Student: A tryptophan sits among aromatic rings and lysines at this site on CspA, a bacterial cold shock-like protein.

The target is: MQTETGIVKWFNNEKGYGFIKPESGGKDLFAHHTDIMGTGFKTLEENQRVSYVAAEGQKGPQAKSIQVI

The starting minibinder is: SSEEEEEDEKFVRHLVENLREGNVPAALLGVRMFIEDDGEALAKAKAFKKLVRLLKKIKKSEIKKALGEENYKKLMELIEEYGGEAEEEED

Co-folded model of the target and the binder:
């Protein structure tokens, strides 16, 4: 799998979802706390740089396997 | 919650921004998640009327596919109750 990098545009820590802006210049990807690697309830902060795997499916474009770098 | 209301407002504004930029699938996924979490909070956001105006430009079948039948019905009810006058504020 190819990983990509992006910047957390916004993430709501209470609800556990937000958006990532790809550094490649593509459209924003949806981010869900269950897709953040690690254990427990994960959060992201605005402007954090992350790696992820871009996925498309019936749920739309999402970032999977998200790691803060 | 006033902190929660501020975050809800930011989220709805991001949905509007994504729709304006043509990122319809990501925006619709966000709408679905918000409705499943608290659809009343979505509808009470100040930017909800702008969101409704943009959603009206999208085919209803696309919205229904993204949200599913139950969430689509909830969205339509919220639009009828909270979004019906959004067009008057464009002037």
């Amino acid at each position: 799998m190819q990983t990509e990098t992006g910047i957390v545009k916004w993430f709501n820590n209470e609800k556990g979802y937000g958006f990532i802006k790809p550094e490649s210049g593509g459209k924003d990807l949806f981010a869900h706390h269950t897709d953040i690697m690690g254990t427990g309830f994960k959060t992201l902060e605005e402007n954090q740089r992350v790696s992820y795997v871009a996925a498309e499916g019936q749920k739309g474009p999402q970032a999977k396997s998200i790691q803060v770098i | 919650s006033s902190e929660e209301e501020e975050e809800d407002e930011k989220f709805v504004r991001h949905l509007v921004e994504n729709l304006r930029e043509g990122n319809v699938p990501a925006a619709l996924l966000g709408v679905r998640m918000f409705i499943e979490d608290d659809g009343e909070a979505l509808a009470k956001a100040k930017a909800f009327k702008k969101l409704v105006r943009l959603l009206k430009k999208i085919k209803k079948s696309e919205i229904k596919k993204a949200l599913g039948e139950e969430n689509y019905k909830k969205l339509m009810e919220l639009i009828e109750e909270y979004g019906g006058e959004a067009e008057e504020e464009e002037d």

Tutor: All structures and outcomes here are computed, not measured. Each step edits the best binder so far, which we call the template.

Student: The first step changes glutamate 7 to aspartate, asparagine 18 to arginine and phenylalanine 34 to methionine. On the target, the originals respectively hydrogen-bond to Trp10, graze Asp28 and touch Lys15. Is this variant predicted to bind less well than the template?

Tutor: Yes, predicted binding is weaker. No reliable pose emerges, so contacts cannot explain why.

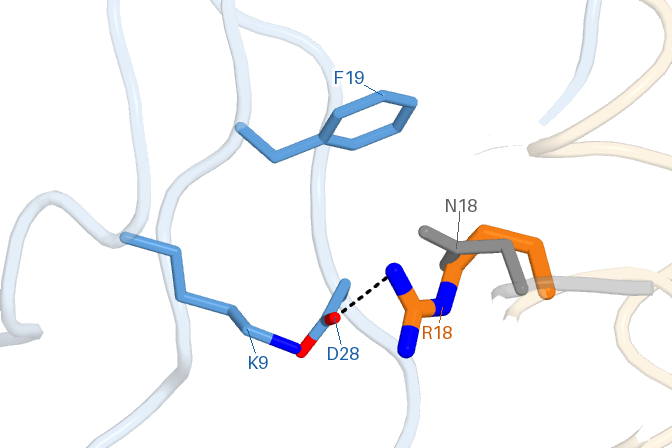
Asparagine 18 (gray) to arginine (orange), with target Lys9, Phe19 and Asp28 (blue). These views use one predicted model apiece and draw its polar contacts as dashes; some don't hold up in repeat predictions, and the text doesn't count them.

Student: What do aspartate 8 to glutamine, glutamate 17 to glycine and phenylalanine 34 to lysine do to the complex? The acids pair with target Lys15 and Lys9, and the ring touches Lys15.

Tutor: They are predicted to weaken it. The placement is uncertain, but removing acids and adding positive charge near lysines plausibly costs attraction.

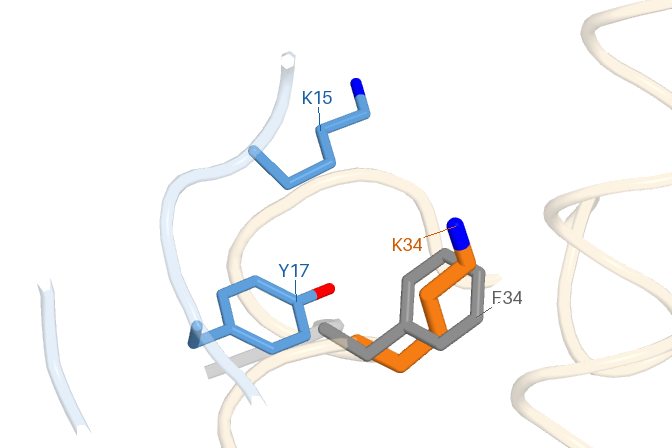
Phenylalanine 34 to lysine, beside target Lys15 and Tyr17.

Student: Is phenylalanine 11 to methionine expected to make a better or worse binder? The ring lies against target Trp10, Tyr17 and Phe19.

Tutor: Neither; predicted binding stays comparable, and the template stands. Methionine keeps target Trp10 and Tyr17 but loses Phe19, perhaps offset by new hydrogen bonds elsewhere.

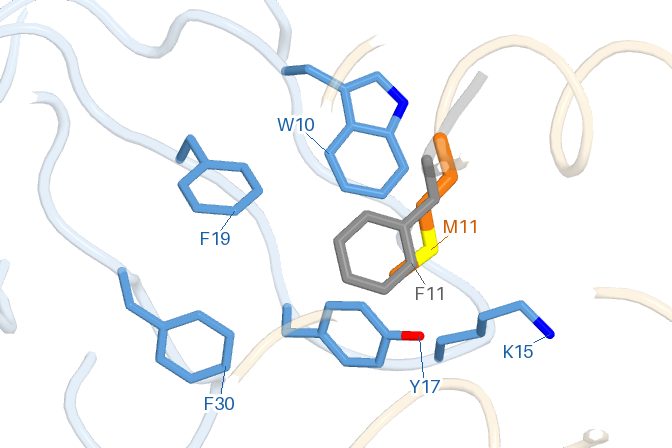
Phenylalanine 11 to methionine, among target Trp10, Tyr17 and Phe19.

Student: Next come phenylalanine 11 to glutamine, alanine 26 to valine and aspartate 37 to asparagine. The originals meet those target aromatics, skim target Phe19 and pair with target Lys15, respectively. True or false: computed binding changes little.

Tutor: False; predicted binding deteriorates sharply, with no dependable pose. Losing both a nonpolar contact and a salt bridge may be responsible.

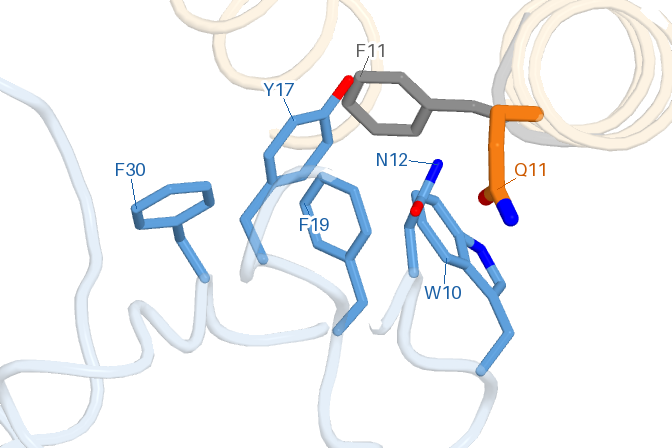
Phenylalanine 11 to glutamine, near target Trp10, Tyr17 and Phe19.

Student: Do phenylalanine 11 to methionine, methionine 33 to alanine and phenylalanine 34 to methionine weaken the predicted interaction? Position 11 covers the same aromatics, 33 touches target Tyr17 and Phe30, and 34 touches target Lys15.

Tutor: No, the modelled interaction tightens, and this becomes the template. Binder Met11 and Ala33 keep those partners, while Met34 moves to target Tyr17. Since Met11 alone changes little, the other edits probably contribute, perhaps by easing the fit around that ring.

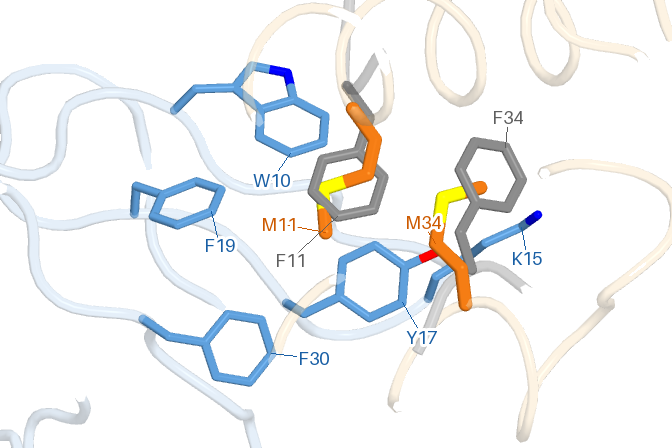
Phenylalanines 11 and 34 to methionine, with target Trp10, Lys15, Tyr17 and Phe19.

Student: Binder Asn18 only brushes target Phe19 and Asp28. Does asparagine 18 to arginine alone raise, lower or preserve computed binding?

Tutor: It raises predicted binding and joins the template. Arginine reaches across target Phe19 to a salt bridge with Asp28, apparently outweighing its closeness to Lys9 and binder Glu17's lost salt bridge. The same edit appears in the losing first step, so its company matters.

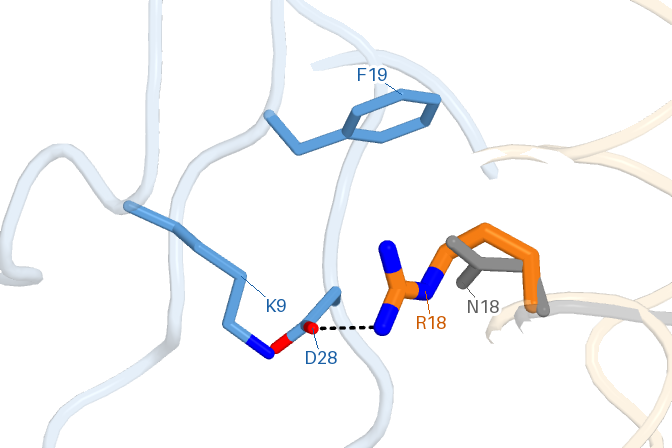
Asparagine 18 to arginine, beside target Lys9, Phe19 and Asp28.

Student: Is a variant with glutamate 7 to aspartate, histidine 14 to leucine and alanine 45 to threonine expected to bind less well? The glutamate hydrogen-bonds to target Trp10, the histidine touches target Lys9, Trp10 and Phe19, and the alanine, in a loop, has no steady partner.

Tutor: Yes, it is expected to bind much less well. Binder Asp7 touches target Trp10 without the hydrogen bond, Leu14 loses target Lys9, and Thr45 stays unengaged. A backbone hydrogen bond to target Lys27 also goes, but no single edit can be blamed.

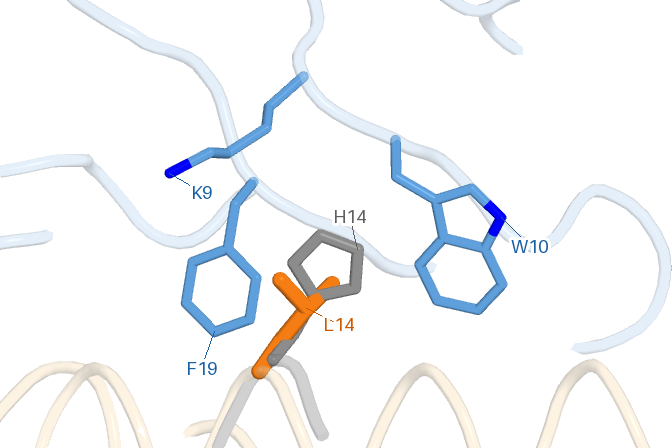
Histidine 14 to leucine, with target Lys9, Trp10 and Phe19.

Student: What do aspartate 8 to asparagine, histidine 14 to leucine and leucine 29 to alanine do to the complex? Besides that histidine's contacts, they involve position 8's bridge to target Lys15 and position 29's packing against target Phe30, Pro61 and Gln62.

Tutor: They weaken it greatly in the prediction. On the target, the asparagine hardly reaches Lys15, the new leucine keeps Trp10 and Phe19, and the alanine retains only Phe30. Lost charge pairing and lost packing probably add up.

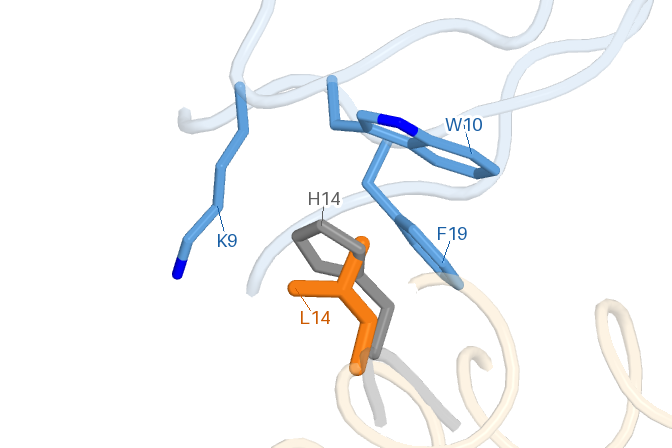
Histidine 14 to leucine, near target Lys9, Trp10 and Phe19.

Student: Is leucine 29 to alanine alone, at that same patch, expected to make a better or worse binder?

Tutor: A worse one, by prediction. Alanine keeps target Phe30 but misses Pro61 and Gln62, suggesting that leucine's reach matters.

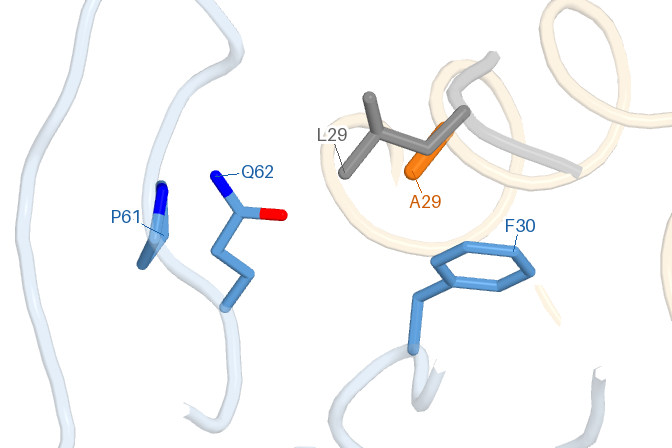
Leucine 29 to alanine, facing target Phe30, Pro61 and Gln62.

Student: Binder Ala33 rests against target Tyr17 and Phe30. True or false: alanine 33 to valine changes predicted binding very little.

Tutor: False; computed binding deteriorates greatly. Valine touches the same rings, so the contacts do not explain it. Since the larger methionine is accommodated in the starting design, branching near the helix backbone is a likelier problem than size.

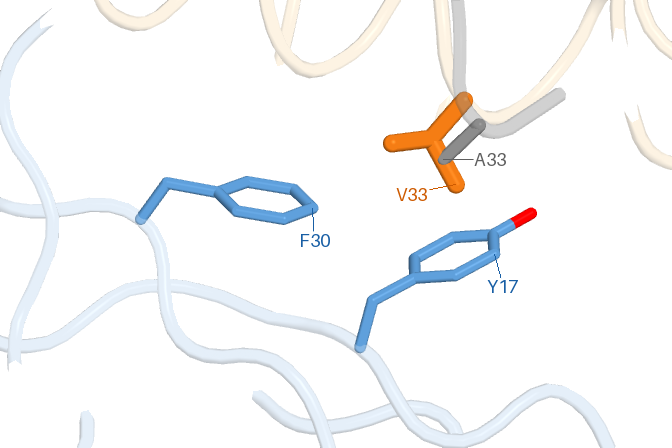
Alanine 33 to valine, with target Tyr17 and Phe30.

Student: Do glutamate 7 to glutamine, histidine 14 to leucine and leucine 15 to isoleucine weaken the modelled interaction? On the target, the first hydrogen-bonds to Trp10, the second touches Lys9, Trp10 and Phe19, and the third touches Phe19.

Tutor: No, it is predicted to tighten, giving a new template. Binder Gln7 lies against target Trp10, Leu14 covers target Trp10 and Phe19, and Ile15 just skims the latter. Binder Met34 also regains target Tyr17, a contact lost when Arg18 arrives. Leucine may suit the rings, but it also appears in two much poorer variants, so credit belongs to the combination.

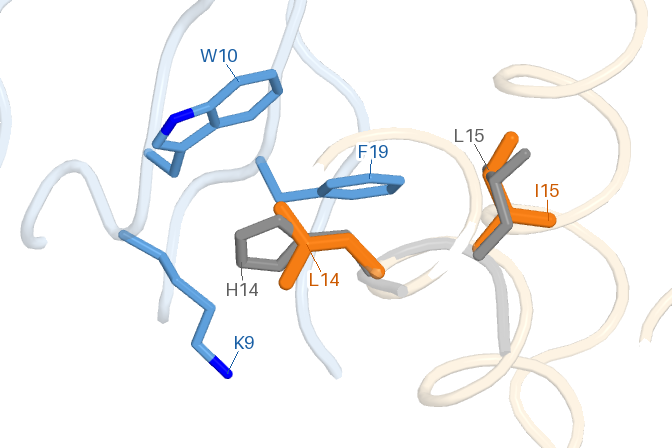
Histidine 14 to leucine and leucine 15 to isoleucine, with target Lys9, Trp10 and Phe19.

Student: Do leucine 14 to isoleucine, leucine 29 to glutamate and aspartate 37 to serine raise, lower or preserve computed binding? Their target partners are, in order, Trp10 and Phe19, the Phe30 patch, and Lys15.

Tutor: They lower predicted binding steeply, leaving no trustworthy pose. A charge against a largely nonpolar patch and a lost salt bridge are plausible causes.

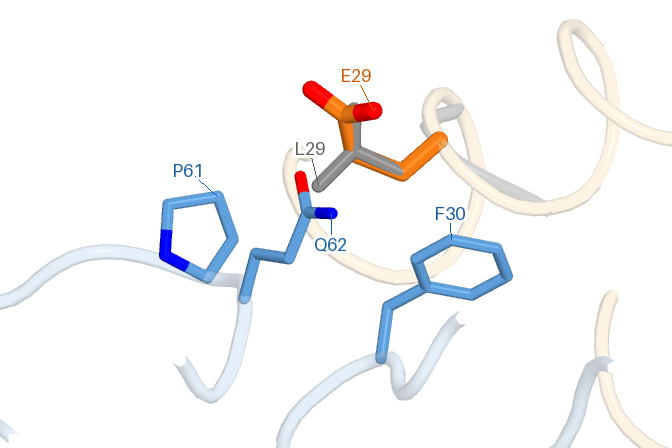
Leucine 29 to glutamate, overlaid on the template's pose, with target Phe30, Pro61 and Gln62.

Student: Is a variant with arginine 18 to glutamine, asparagine 23 to tyrosine and leucine 29 to asparagine expected to bind less well? The arginine pairs with target Asp28, the loop asparagine hydrogen-bonds to that residue's backbone, and the leucine covers target Phe30.

Tutor: Yes, predicted binding is far weaker. The arrangement is unresolved, though the edits may remove both polar anchoring and nonpolar packing.

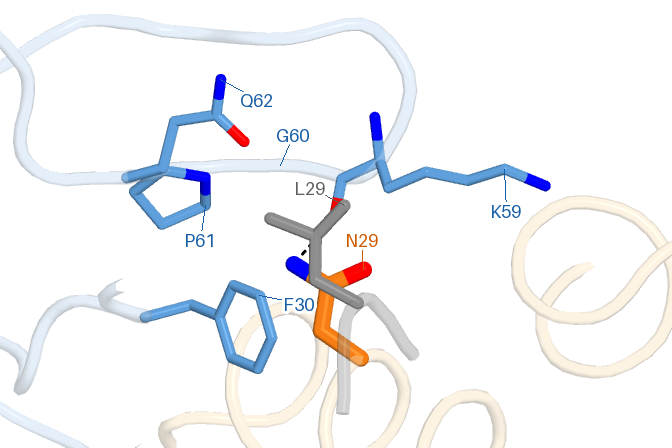
Leucine 29 to asparagine, near target Phe30, Pro61 and Gln62.

Student: What do aspartate 8 to serine, glutamate 21 to lysine and leucine 29 to glutamine do to the complex? On the target, the originals pair with Lys15, sit near like-charged Asp28 and cover Phe30.

Tutor: They are expected to weaken it severely, and no convincing pose appears. Any relief of repulsion seems outweighed by the other losses.

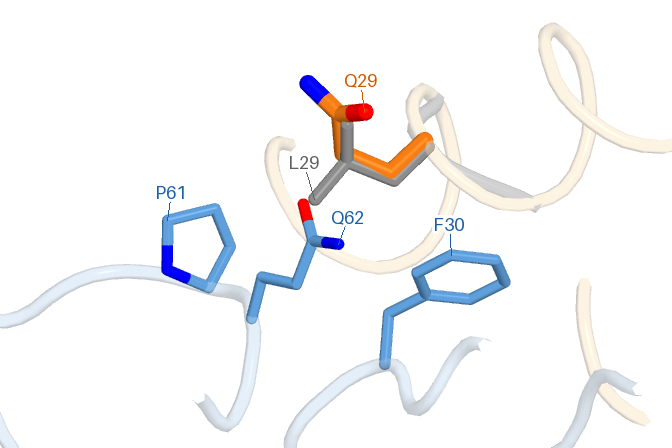
Leucine 29 to glutamine, overlaid on the template's pose, with target Phe30, Pro61 and Gln62.

Student: Are glutamate 21 to lysine, proline 25 to valine and leucine 29 to phenylalanine predicted to make a better or worse binder? The originals adjoin target Asp28, Pro61 and the Phe30 patch, respectively.

Tutor: A far worse one, as modelled. The lysine finds no steady partner, while valine and phenylalanine keep the old contacts. That leaves the drop unexplained, although shape may matter.

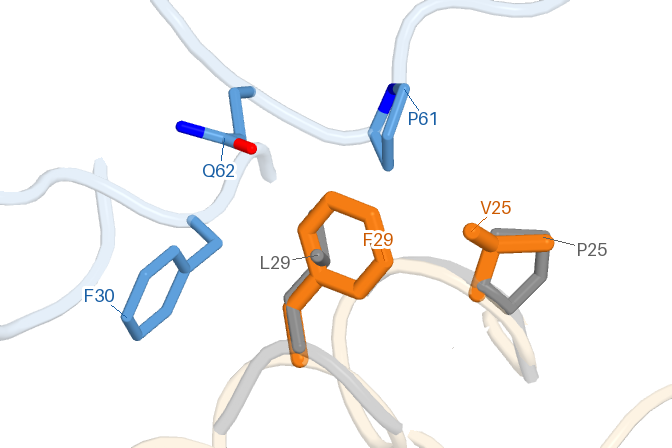
Leucine 29 to phenylalanine and proline 25 to valine, with target Phe30, Pro61 and Gln62.

Student: Consider aspartate 8 to glutamate, methionine 11 to isoleucine and leucine 14 to glutamine. The acid pairs with target Lys15, and the others both touch target Trp10 and Phe19. True or false: computed binding changes little.

Tutor: False; predicted binding falls sharply. The salt bridge survives, but binder Ile11 and Gln14 both miss target Phe19, and Gln7 leaves target Trp10. Poorer aromatic coverage probably outweighs new polar contacts elsewhere.

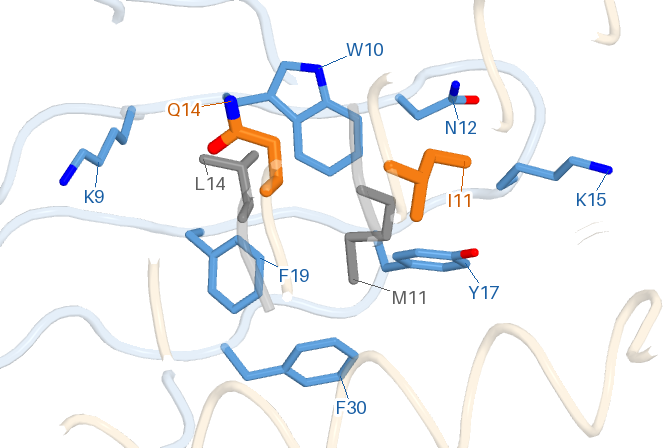
Methionine 11 to isoleucine and leucine 14 to glutamine, with target Trp10, Tyr17 and Phe19.

Student: Which design is best overall?

Tutor: The template carrying Gln7, Met11, Leu14, Ile15, Arg18, Ala33 and Met34. It is predicted to bind far better than the start, with a confidently modelled interface.

Its sequence is: SSEEEEQDEKMVRLIVERLREGNVPAALLGVRAMIEDDGEALAKAKAFKKLVRLLKKIKKSEIKKALGEENYKKLMELIEEYGGEAEEEED

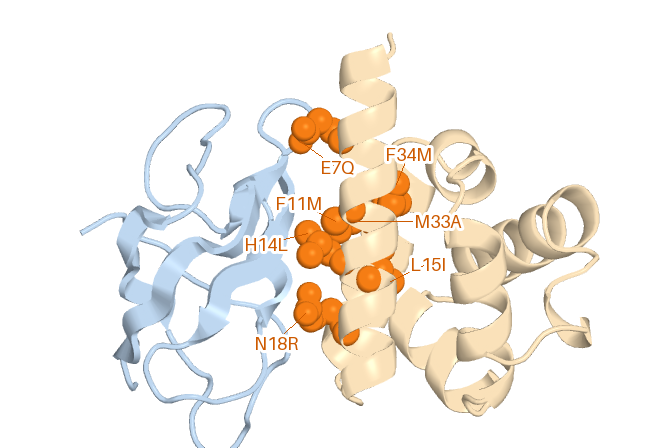
The final complex, with the target pale blue, the binder pale orange and changed side chains as orange spheres.

Student: What does this target want from a binder?

Tutor: The predictions favor nonpolar side chains fitted to its aromatic face. On the binder's first helix, Met11 and Leu14 cover target Trp10 and Phe19. On the second, Leu29 spans target Phe30, Pro61 and Gln62, while small Ala33 and flexible Met34 meet target Tyr17. Around them, binder Arg18 and Asn23 engage target Asp28, and acids at 8 and 37 pair with target Lys15.

Single edits argue against shrinking position 29 or placing valine at 33. Combined edits suggest, less certainly, avoiding polar residues or phenylalanine at 29, glutamine at 11 or 14, and removal of the acids facing target Lys15.